# Side-chain changes in an antibody Fv directed at a Mucilaginibacter HPt domain

The site on this target, an HPt (histidine-containing phosphotransfer) domain-containing protein from an unclassified Mucilaginibacter, poses a mixed chemical problem. Its helices expose nonpolar side chains among lysines and acidic residues, next to a short polar loop. A binder has to cover the nonpolar surface while giving partners to the charged and polar groups that it shields from water.

Target sequence: MNANKPYDLTTIYAISDNNPEFLEKLLLVFTDAVSADIISLKAAANDNNWPEVGQLAHKIKPSLSHFGITSLTDVIRGLEHNSGTDSAYLKAMVNQLDNVMGNVLMGLKEEFPAVFK

Starting Fv: VH: EVQLQESGPSLVKPSQTLSLTCSVTGDSVENNLWSWIRKFPGNKLEYMGYILYEEFILYHPSLKSRISITRDTSKNQYYLQLNSVTTEDTATYYCASKMTRVWGAGTTVTVSS VL: DIVLTQSPATLSVTPGDSVSLSCRASQSVSTSLHWYQQKSHESPRLLIKYANQLMSGIPSRFSGSGSGTDFTLSINSVETEDFGMYFCQQLYSDPFTFGGGTKLEIK

Backbone model:
């Protein structure tokens, strides 16, 4: 089920107990909130507002864990705890976050077309 | 297997805040959806709300102004806080996992002067 | 809020009788309806999930049926340990409301 996918929904299926209406709610809340938070995180990074980047990374982190987006584990923790890290390196991590999340959203839309229209 | 145990005061005075703890064993509080339900005298059940994580919480609309559900991942616990209680809040309070699949033993709270 | 109406409120029976408990929803909940049993001094126990899926460890004399707005819990040949409260709950939409319950008691 999850081969070659940038996410793993095992936790999400367990949480929803296979309730299709609740699964739809989880998918929609996740994608709406994370998309909005990534936009804000990118804007903060463009302004070199690294404390705000850290707060947004902290906010996003549980969603990534629940959706099994394990390729971003180190990225999100590095953005969260960014004191002392070179700004060019942090901006590269922000780009990686954005790219992987774009692939996640595309994959979810492909797998659940009725949910994401 | 997941086990849940409620703890807190059995008697609370009107206008005070009711605070309950659910202690979780057999799973991490980070990995599930955790609910509070209460049963009134007369056997009416009310689903009070749930927490998945701090940005994903649901409260019953009738309680939204005075309820708070939080968690502490380091203690593997989650909590109910209900402000400004009245005698109508007298109930047995249950914590539950996976919506309402597994229930704790329940704790009876009386709101009385 | 989706209102669940359970009937009858009380059902008095003799062990060995077969019974049906009704749960009616104010709007369709598809099959997202669970049934619980609560005996005296115990927490609720999930009997049936998604209208008709019997939980592991629950005796086969229990069964569930229905979809949409009308649901039934059936107990074939009631035993003495079956007396207590029975609740339905919808998990179709927030808030996940419960029915008012049916008390199954000895005649």
């Amino acid at each position: 089920m999850n081969a070659n996918k940038p996410y793993d929904l095992t936790t999400i299926y367990a949480i929803s107990d296979n309730n299709p209406e609740f699964l739809e709610k989880l998918l929609l809340v996740f994608t709406d909130a994370v998309s909005a938070d990534i936009i804000s995180l990118k804007a903060a990074a463009n302004d070199n507002n690294w404390p705000e980047v850290g707060q947004l990374a902290h906010k996003i982190k549980p969603s990534l864990s629940h959706f099994g987006i394990t390729s971003l584990t180190d990225v999100i923790r590095g953005l969260e705890h960014n004191s002392g890290t070179d700004s060019a390196y942090l901006k590269a991590m922000v780009n990686q976050l954005d790219n992987v999340m774009g692939n996640v959203l595309m994959g979810l839309k492909e797998e659940f077309p009725a949910v994401f229209k | 297997e997941v086990q849940l145990q409620e703890s807190g005061p059995s008697l609370v005075k009107p206008s005070q805040t009711l605070s309950l703890t659910c202690s979780v064993t057999g799973d991490s509080v980070e990995n599930n959806l955790w609910s509070w339900i209460r049963k009134f005298p007369g056997n009416k059940l009310e689903y009070m709300g749930y927490i998945l994580y701090e940005e994903f919480i649901l409260y019953h609309p009738s309680l939204k102004s005075r309820i708070s559900i939080t968690r502490d991942t380091s203690k593997n616990q989650y909590y109910l806080q209900l402000n400004s209680v009245t005698t109508e809040d007298t109930a047995t309070y249950y914590c539950a996992s996976k919506m309402t699949r597994v229930w704790g033993a329940g704790t009876t709270v009386t709101v009385s002067s | 809020d989706i209102v669940l109406t359970q009937s009858p409120a009380t059902l008095s029976v003799t062990p060995g009788d077969s019974v049906s408990l009704s749960c009616r929803a104010s709007q369709s909940v598809s099959t997202s309806l669970h049934w619980y049993q609560q005996k005296s001094h115990e927490s609720p126990r999930l009997l049936i999930k998604y209208a008709n899926q019997l939980m592991s460890g629950i005796p086969s004399r229990f069964s569930g049926s229905g979809s949409g707005t009308d649901f039934t819990l059936s107990i074939n040949s009631v035993e003495t340990e079956d007396f207590g409260m029975y609740f339905c709950q919808q998990l179709y939409s927030d808030p996940f409301t419960f029915g008012g319950g049916t008390k199954l008691e000895i005649k």

All structures and binding changes reported here are computational predictions, and none is measured. Residues are numbered sequentially along each chain, without an antibody numbering scheme. Binder residues are marked VH or VL, and all others belong to the target. Each variant is built on and compared with the baseline, the best design up to that point.

In the starting model, VH CDR-H2 lies against the helices, around Leu26, Val29 and His66. Side chains from both antibody chains surround Phe22. VH Arg101 and VL Lys49 form salt bridges with Asp17 in the loop, and VL Asp94 pairs with Lys25.

## VH Glu55 to Tyr and VL Lys49 to Arg

With these two mutations, predicted binding improves. VH Tyr55 packs against Lys59 as the glutamate did, and VL Arg49, a framework residue, keeps the salt bridge to Asp17. The partners are unchanged, so any gain may lie in the fit: a ring offers a broad face to the lysine's aliphatic stem, and a guanidinium group pairs well with a carboxylate. Neither mutation can be credited alone. Both enter the baseline.

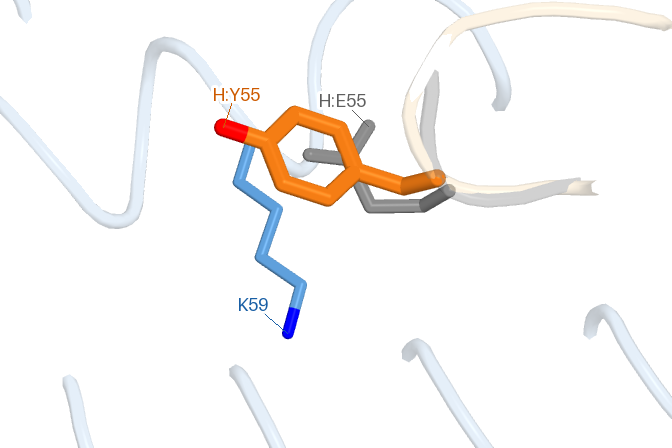
VH Glu55 to Tyr beside Lys59, with the old side chain in gray, the new one in orange and target residues in blue. Dashes in these pictures mark polar contacts in a single prediction; only those that persist from model to model count as bonds in the text.

## VL Arg49 to Val and VL Asp94 to Trp

In this variant, the modelled association is far weaker than in the baseline. No reliable pose emerges, so the new contacts cannot be described. The original residues formed salt bridges with Asp17 and Lys25, which neither valine nor tryptophan can do. Losing both charge pairs is a plausible cause, although the bulk of tryptophan in CDR-L3 may contribute.

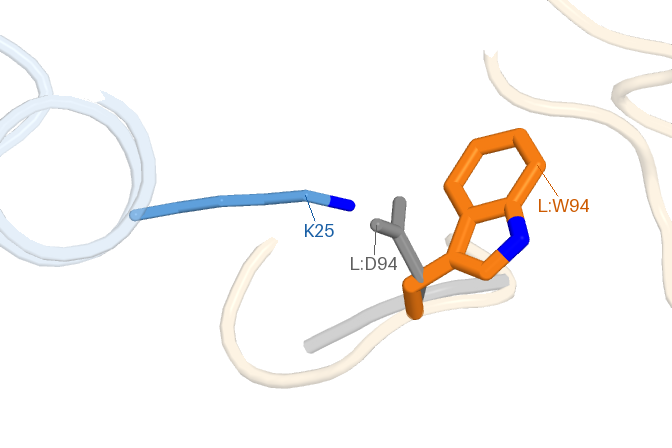
VL Asp94 to Trp near Lys25, with the variant laid onto the earlier design's pose.

## VH Tyr50 to Leu and VL Ser30 to Thr

The prediction for this pair is, in a word, worse. VH Tyr50 in CDR-H2 does double duty, packing on Phe22 and hydrogen bonding to Lys25, whereas leucine holds no stable contact. VL Ser30 only grazes Glu21, and threonine makes no lasting contact either. The hydrogen bond from VL Ser32 to Glu21 also disappears. New packing by VH Leu33 and VH Phe56 evidently does not compensate. The missing tyrosine is the likelier cause, but it is not isolated.

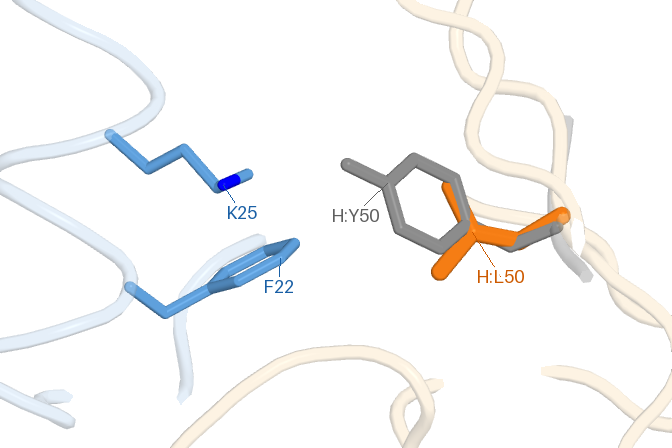
VH Tyr50 to Leu, shown with Phe22 and Lys25.

## VH Asn31 to Glu and VH Leu33 to Tyr

Carrying these CDR-H1 mutations, the Fv is predicted to bind less well than the baseline. VH position 31 merely brushes Ile15 before and after. VH Tyr33 packs on both Ile15 and Phe22, where leucine packed on Phe22. Elsewhere, VH Tyr55 gains contacts with Ala33 and Asp37, and VH Met99 with Asn19. These additions do not explain the decline, and they show that a more extensive interface need not be a better one.

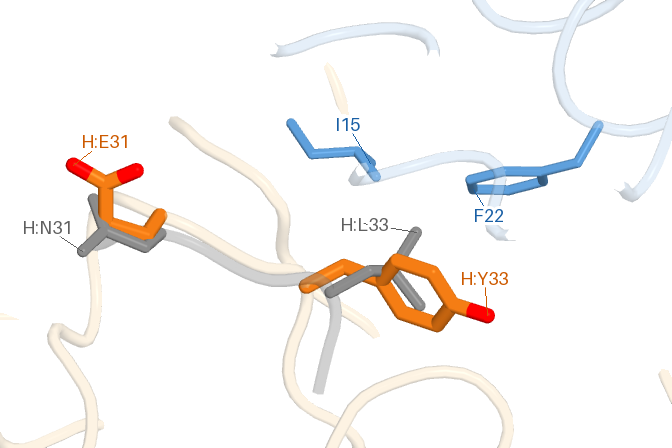
VH Asn31 to Glu and VH Leu33 to Tyr, shown with Ile15 and Phe22.

## VH Phe56 to Val

With valine here, the computed hold on the target loosens. The phenylalanine in CDR-H2 spans Leu26 and Val29, while valine reaches only Val29. VH Tyr53 and VH Tyr55 pick up contacts, but VH Tyr50 loses its hydrogen bond to Lys25 and VH Leu52 leaves His66. A small branched side chain probably covers this nonpolar patch less fully than a ring.

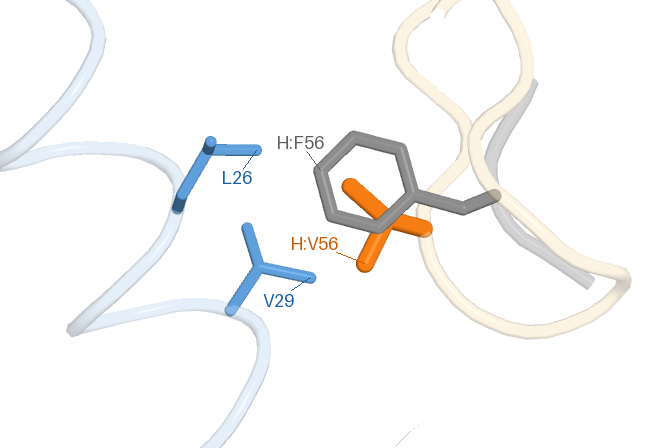
VH Phe56 to Val, shown with Leu26 and Val29.

## VH Lys98 to Asn and VL Arg49 to Lys

Introducing these mutations gives looser predicted binding. VH position 98 in CDR-H3 stays in marginal contact with Ala14 and Asp17, and VL Lys49 retains the salt bridge to Asp17. The contacts therefore offer no explanation. The result is consistent with a preference for arginine at VL position 49, but the asparagine could equally be responsible.

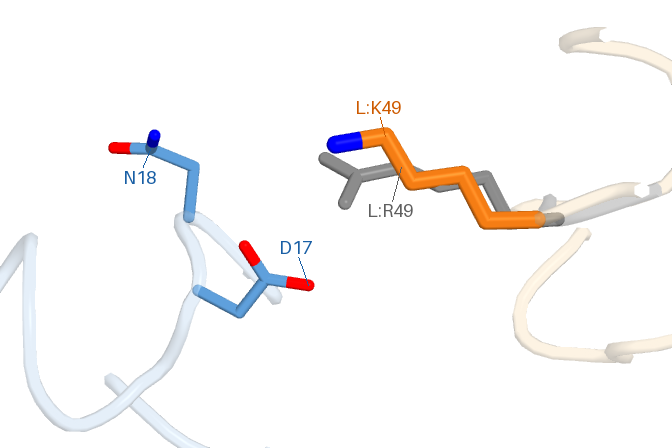
VL Arg49 to Lys, shown with Asp17 and Asn18.

## VL Ser32 to Asn

For this CDR-L1 mutation, predicted binding improves. Serine hydrogen bonds to Glu21, and asparagine keeps that bond while also reaching Asn19. Its longer amide side chain can both donate and accept hydrogen bonds, which likely suits the polar junction between the target's loop and helix. VL Asn32 joins the baseline.

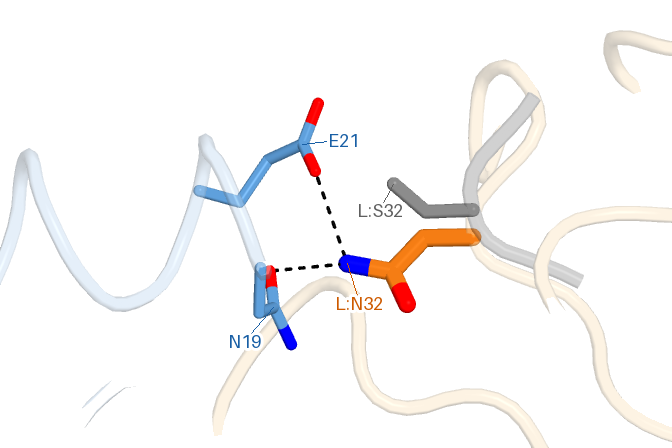
VL Ser32 to Asn, shown with Asn19 and Glu21.

## VH Met99 to Phe

In the VH Phe99 variant, the computed interaction is weaker than in the baseline. Both side chains pack on Phe22 from CDR-H3. However, VL Phe96 loses its own contact with Phe22, while VH Tyr53 gains a hydrogen bond to Ser63. A rigid ring may fit this shared space less well than flexible methionine.

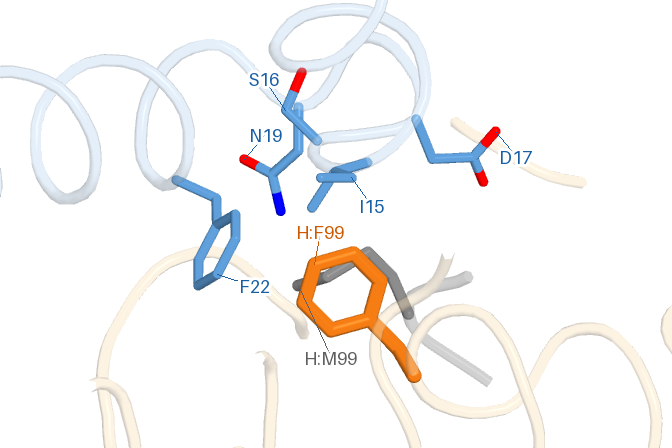
VH Met99 to Phe, shown with Ile15, Ser16, Asp17, Asn19 and Phe22.

## VL Tyr92 to Arg

The predicted result of this CDR-L3 mutation is much worse. Tyrosine packs against Glu21, whereas arginine forms a salt bridge with it and a backbone hydrogen bond to Asn19. These look favorable in isolation, but VL Asn32 loses its bond to Glu21, and VL Tyr50 loses its bonds to the backbone of Asn18 and Asn19. The new charge pair appears to come at the expense of the established network around the loop.

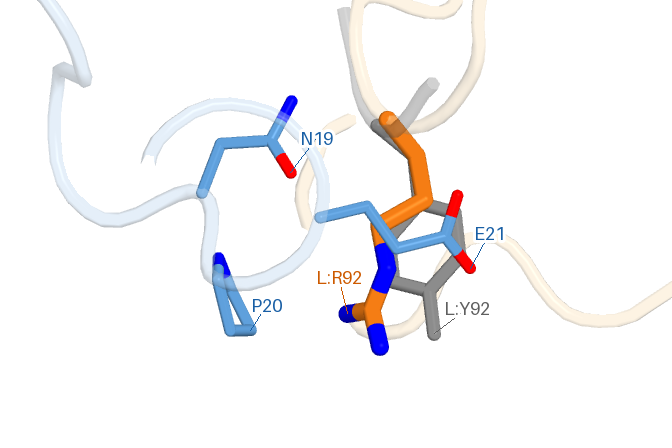
VL Tyr92 to Arg with Asn19, Pro20 and Glu21, the old binder laid onto the new pose.

## VH Tyr50 to Gln and VL Asp94 to Thr

Carrying both mutations, the Fv is expected to bind far less well than the baseline. VH Gln50 only skims Phe22 and lacks the tyrosine's hydrogen bond to Lys25. VL Thr94 replaces the salt bridge to Lys25 with a glancing contact. That lysine thus loses both polar partners, which probably accounts for much of the decline. VL bonds to Glu21 and the Asn18 backbone also lapse, and gains by VH Tyr53 and VH Tyr55 do not offset the losses.

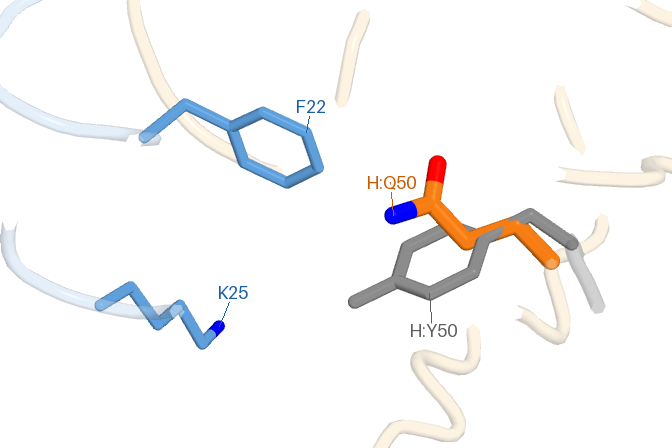
VH Tyr50 to Gln, shown with Phe22 and Lys25.

## VH Asn31 to Asp

With aspartate here, the modelled hold on the target is essentially unchanged. Both residues make only slight contact with Ile15, and a hydrogen bond appears between VH Tyr53 and Ser63. The position seems peripheral enough to tolerate a charge on a side chain of similar size. The baseline keeps asparagine.

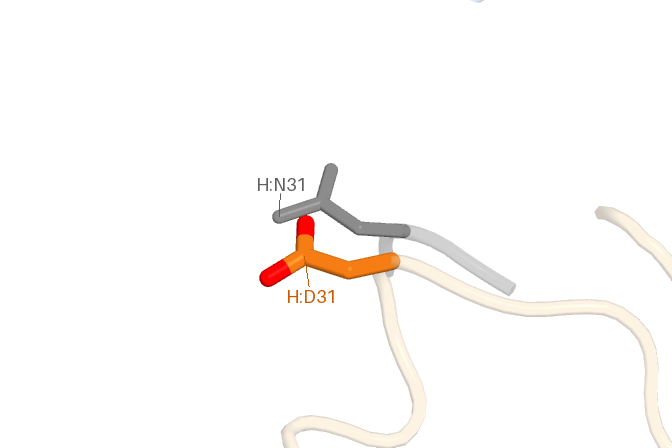
VH Asn31 to Asp, with no target residue close enough to be drawn.

## VH Asn32 to Arg

Introducing this arginine gives much looser predicted binding. The asparagine scarcely meets Ile15, and arginine has no persistent target contact. Elsewhere, VH Tyr53 gains a bond to Ser63 and VH Phe56 packs on Phe22, so the contacts do not account for the large decline. The asparagine may help shape CDR-H1, although this is conjecture.

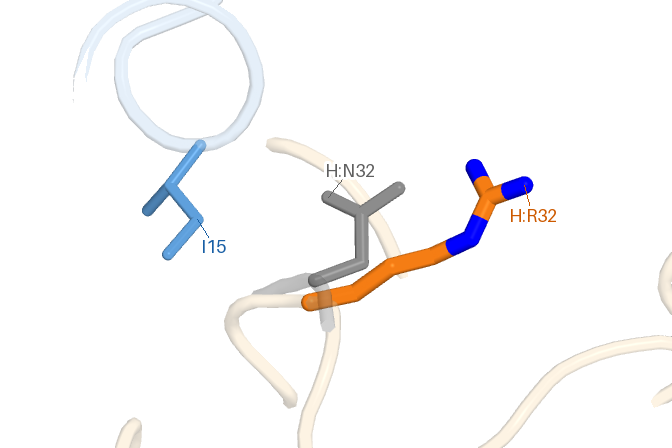
VH Asn32 to Arg, shown with Ile15.

## VH Phe56 to Val and VL Arg49 to Ser

For this pair, predicted binding suffers severely. VH Val56 touches both Leu26 and Val29 in this model, although VH Leu52 again leaves His66. VL Ser49 is short and uncharged, and the salt bridge from this position to Asp17 is gone. The valine alone caused a smaller decline on an earlier baseline, which suggests that removing the charge pair adds a cost of its own.

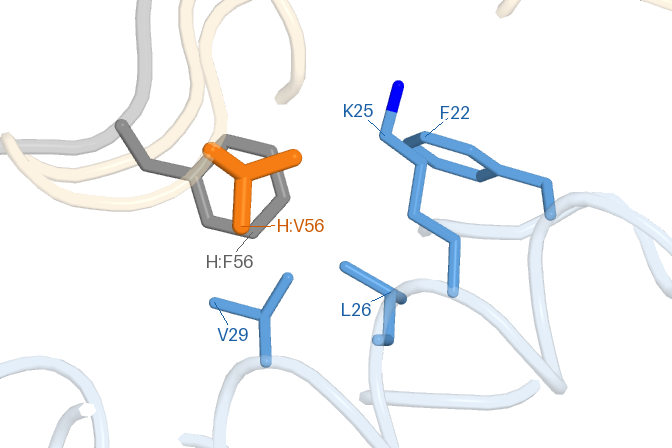
VH Phe56 to Val, shown with Phe22, Lys25, Leu26 and Val29.

## VH Lys98 to Ile

In the VH Ile98 variant, the predicted interaction is stronger than in the baseline. Lysine lies against Asp17 without forming a salt bridge, whereas isoleucine packs on Phe22. Neighboring contacts shift too: VH Leu33 moves from Phe22 to His66, and VH Leu52 moves from Ile15 and His66 to Lys25 and Leu26.

Asp17 already has two arginine partners, so a nonpolar side chain against the aromatic ring is probably more useful than a further positive charge. This reading also fits the lack of benefit in the variant with polar asparagine here. VH Ile98 enters the baseline.

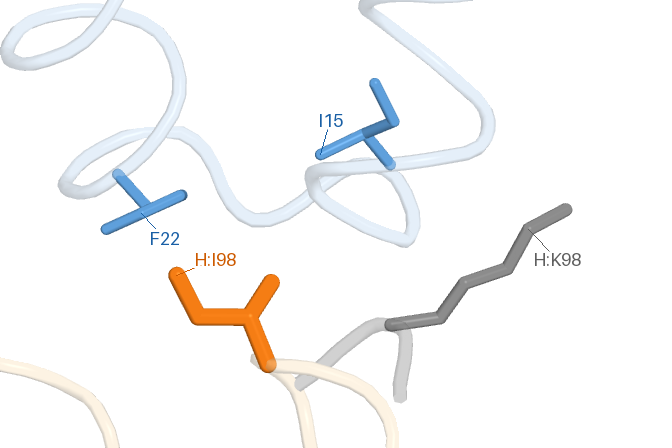
VH Lys98 to Ile with Ile15 and Phe22, the old binder laid onto the new pose.

## VH Met99 to Phe alongside VH Ile98

On this baseline, the prediction for phenylalanine is worse. Both residues pack on Ser16, Asp17, Asn19 and Phe22. However, VH Leu33 and VH Leu52 lose the contacts that arrived with VH Ile98 and return to Phe22 and Ile15, respectively. In both settings, the ring seems to disturb its neighbors without finding new partners.

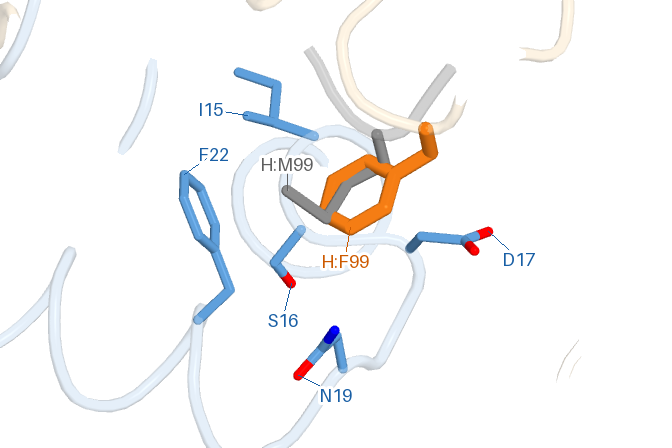
VH Met99 to Phe, shown with Ile15, Ser16, Asp17, Asn19 and Phe22.

## VH Asn31 to Asp alongside VH Ile98

Carrying this aspartate, the Fv is predicted to bind much like the baseline. Either residue sits at the fringe of Thr11, Ile15 and His66, and the only added contact is between VH Phe56 and Lys25. The position again appears indifferent to this exchange, and asparagine stays.

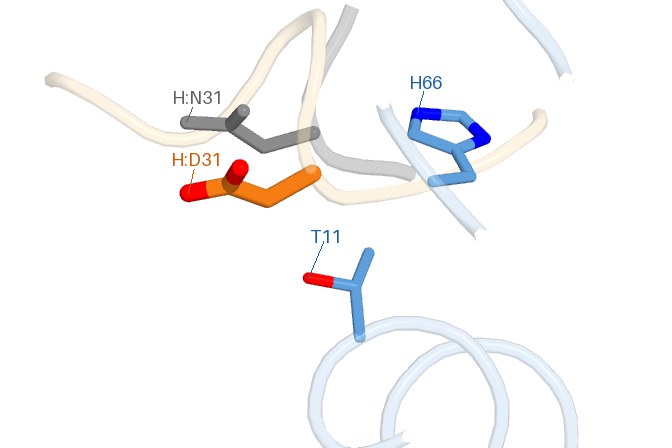
VH Asn31 to Asp, shown with Thr11 and His66.

## VH Glu30 to Asp

With the shorter acid, the computed hold is about the same. This CDR-H1 residue hydrogen bonds to His66 through its backbone, which probably explains why side-chain length matters little. The bond from VH Tyr55 to Asp37 lapses without evident cost. The baseline keeps glutamate.

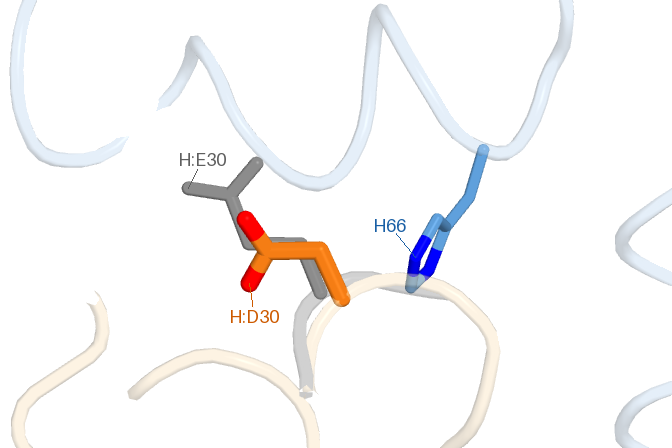
VH Glu30 to Asp, shown with His66.

## VH Tyr53 to Leu

Introducing leucine at this CDR-H2 position gives looser predicted binding. Tyrosine packs across Pro62, Ser63 and His66 and hydrogen bonds to the histidine. Leucine keeps only the packing on His66, and VH Leu33 loses contact with that residue. This partly polar surface appears to need the ring's breadth, its hydroxyl, or both.

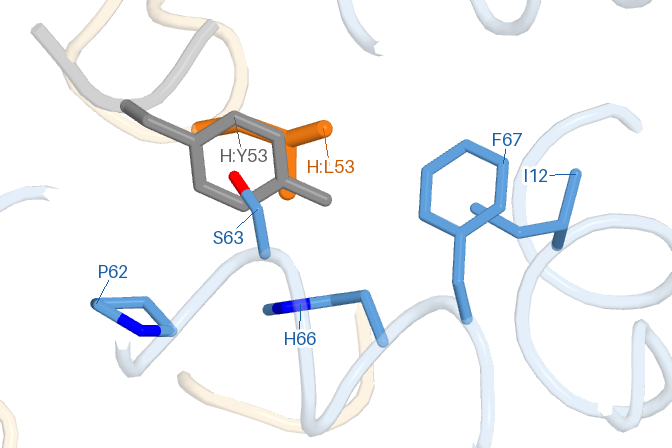
VH Tyr53 to Leu, shown with Ile12, Pro62, Ser63, His66 and Phe67.

## The resulting design and what the site favors

The best design carries VH Glu55 to Tyr, VH Lys98 to Ile, VL Ser32 to Asn and VL Lys49 to Arg. It is predicted to bind far better than the starting Fv, and its interface is modelled with confidence.

Final Fv: VH: EVQLQESGPSLVKPSQTLSLTCSVTGDSVENNLWSWIRKFPGNKLEYMGYILYEYFILYHPSLKSRISITRDTSKNQYYLQLNSVTTEDTATYYCASIMTRVWGAGTTVTVSS VL: DIVLTQSPATLSVTPGDSVSLSCRASQSVSTNLHWYQQKSHESPRLLIRYANQLMSGIPSRFSGSGSGTDFTLSINSVETEDFGMYFCQQLYSDPFTFGGGTKLEIK

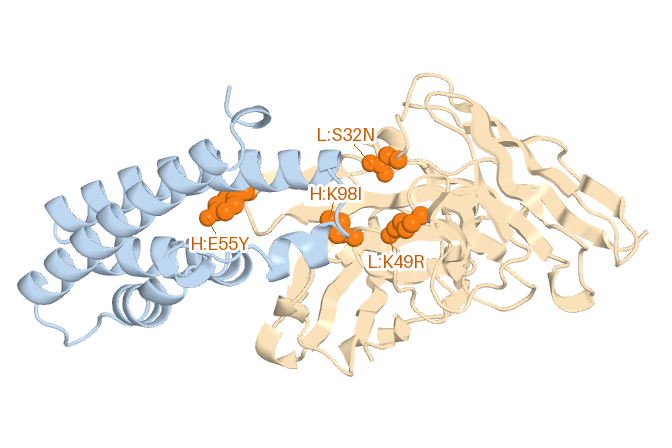
The final complex, with the target in pale blue, the binder in pale orange and the side chains that differ from the start as orange spheres.

The predictions favor nonpolar packing around Phe22, from VH Ile98, flexible VH Met99, VH Tyr50 and VL Phe96. Along the helices they favor aromatic residues: VH Tyr53 over Pro62, Ser63 and His66, and VH Phe56 at Val29. VH Tyr55 lies against Ala33 and Lys59 and bonds to Asp37, although its benefit is not separated from that of VL Arg49.

At the polar positions, the favored designs pair Asp17 with VL Arg49 and VH Arg101, and Lys25 with VL Asp94 and the VH Tyr50 hydroxyl. The VL Asn32 amide bridges Asn19 and Glu21, with VL Tyr50 holding the loop backbone and VL Tyr92 covering Glu21. VH positions 30 and 31 tolerate aspartate without predicted gain.

The predictions argue against removing the partners of Asp17 or Lys25, shrinking the aromatic residues at VH positions 50, 53 and 56, and placing phenylalanine at VH position 99. They also disfavor arginine at VH position 32 or VL position 92, even though the latter forms a new salt bridge.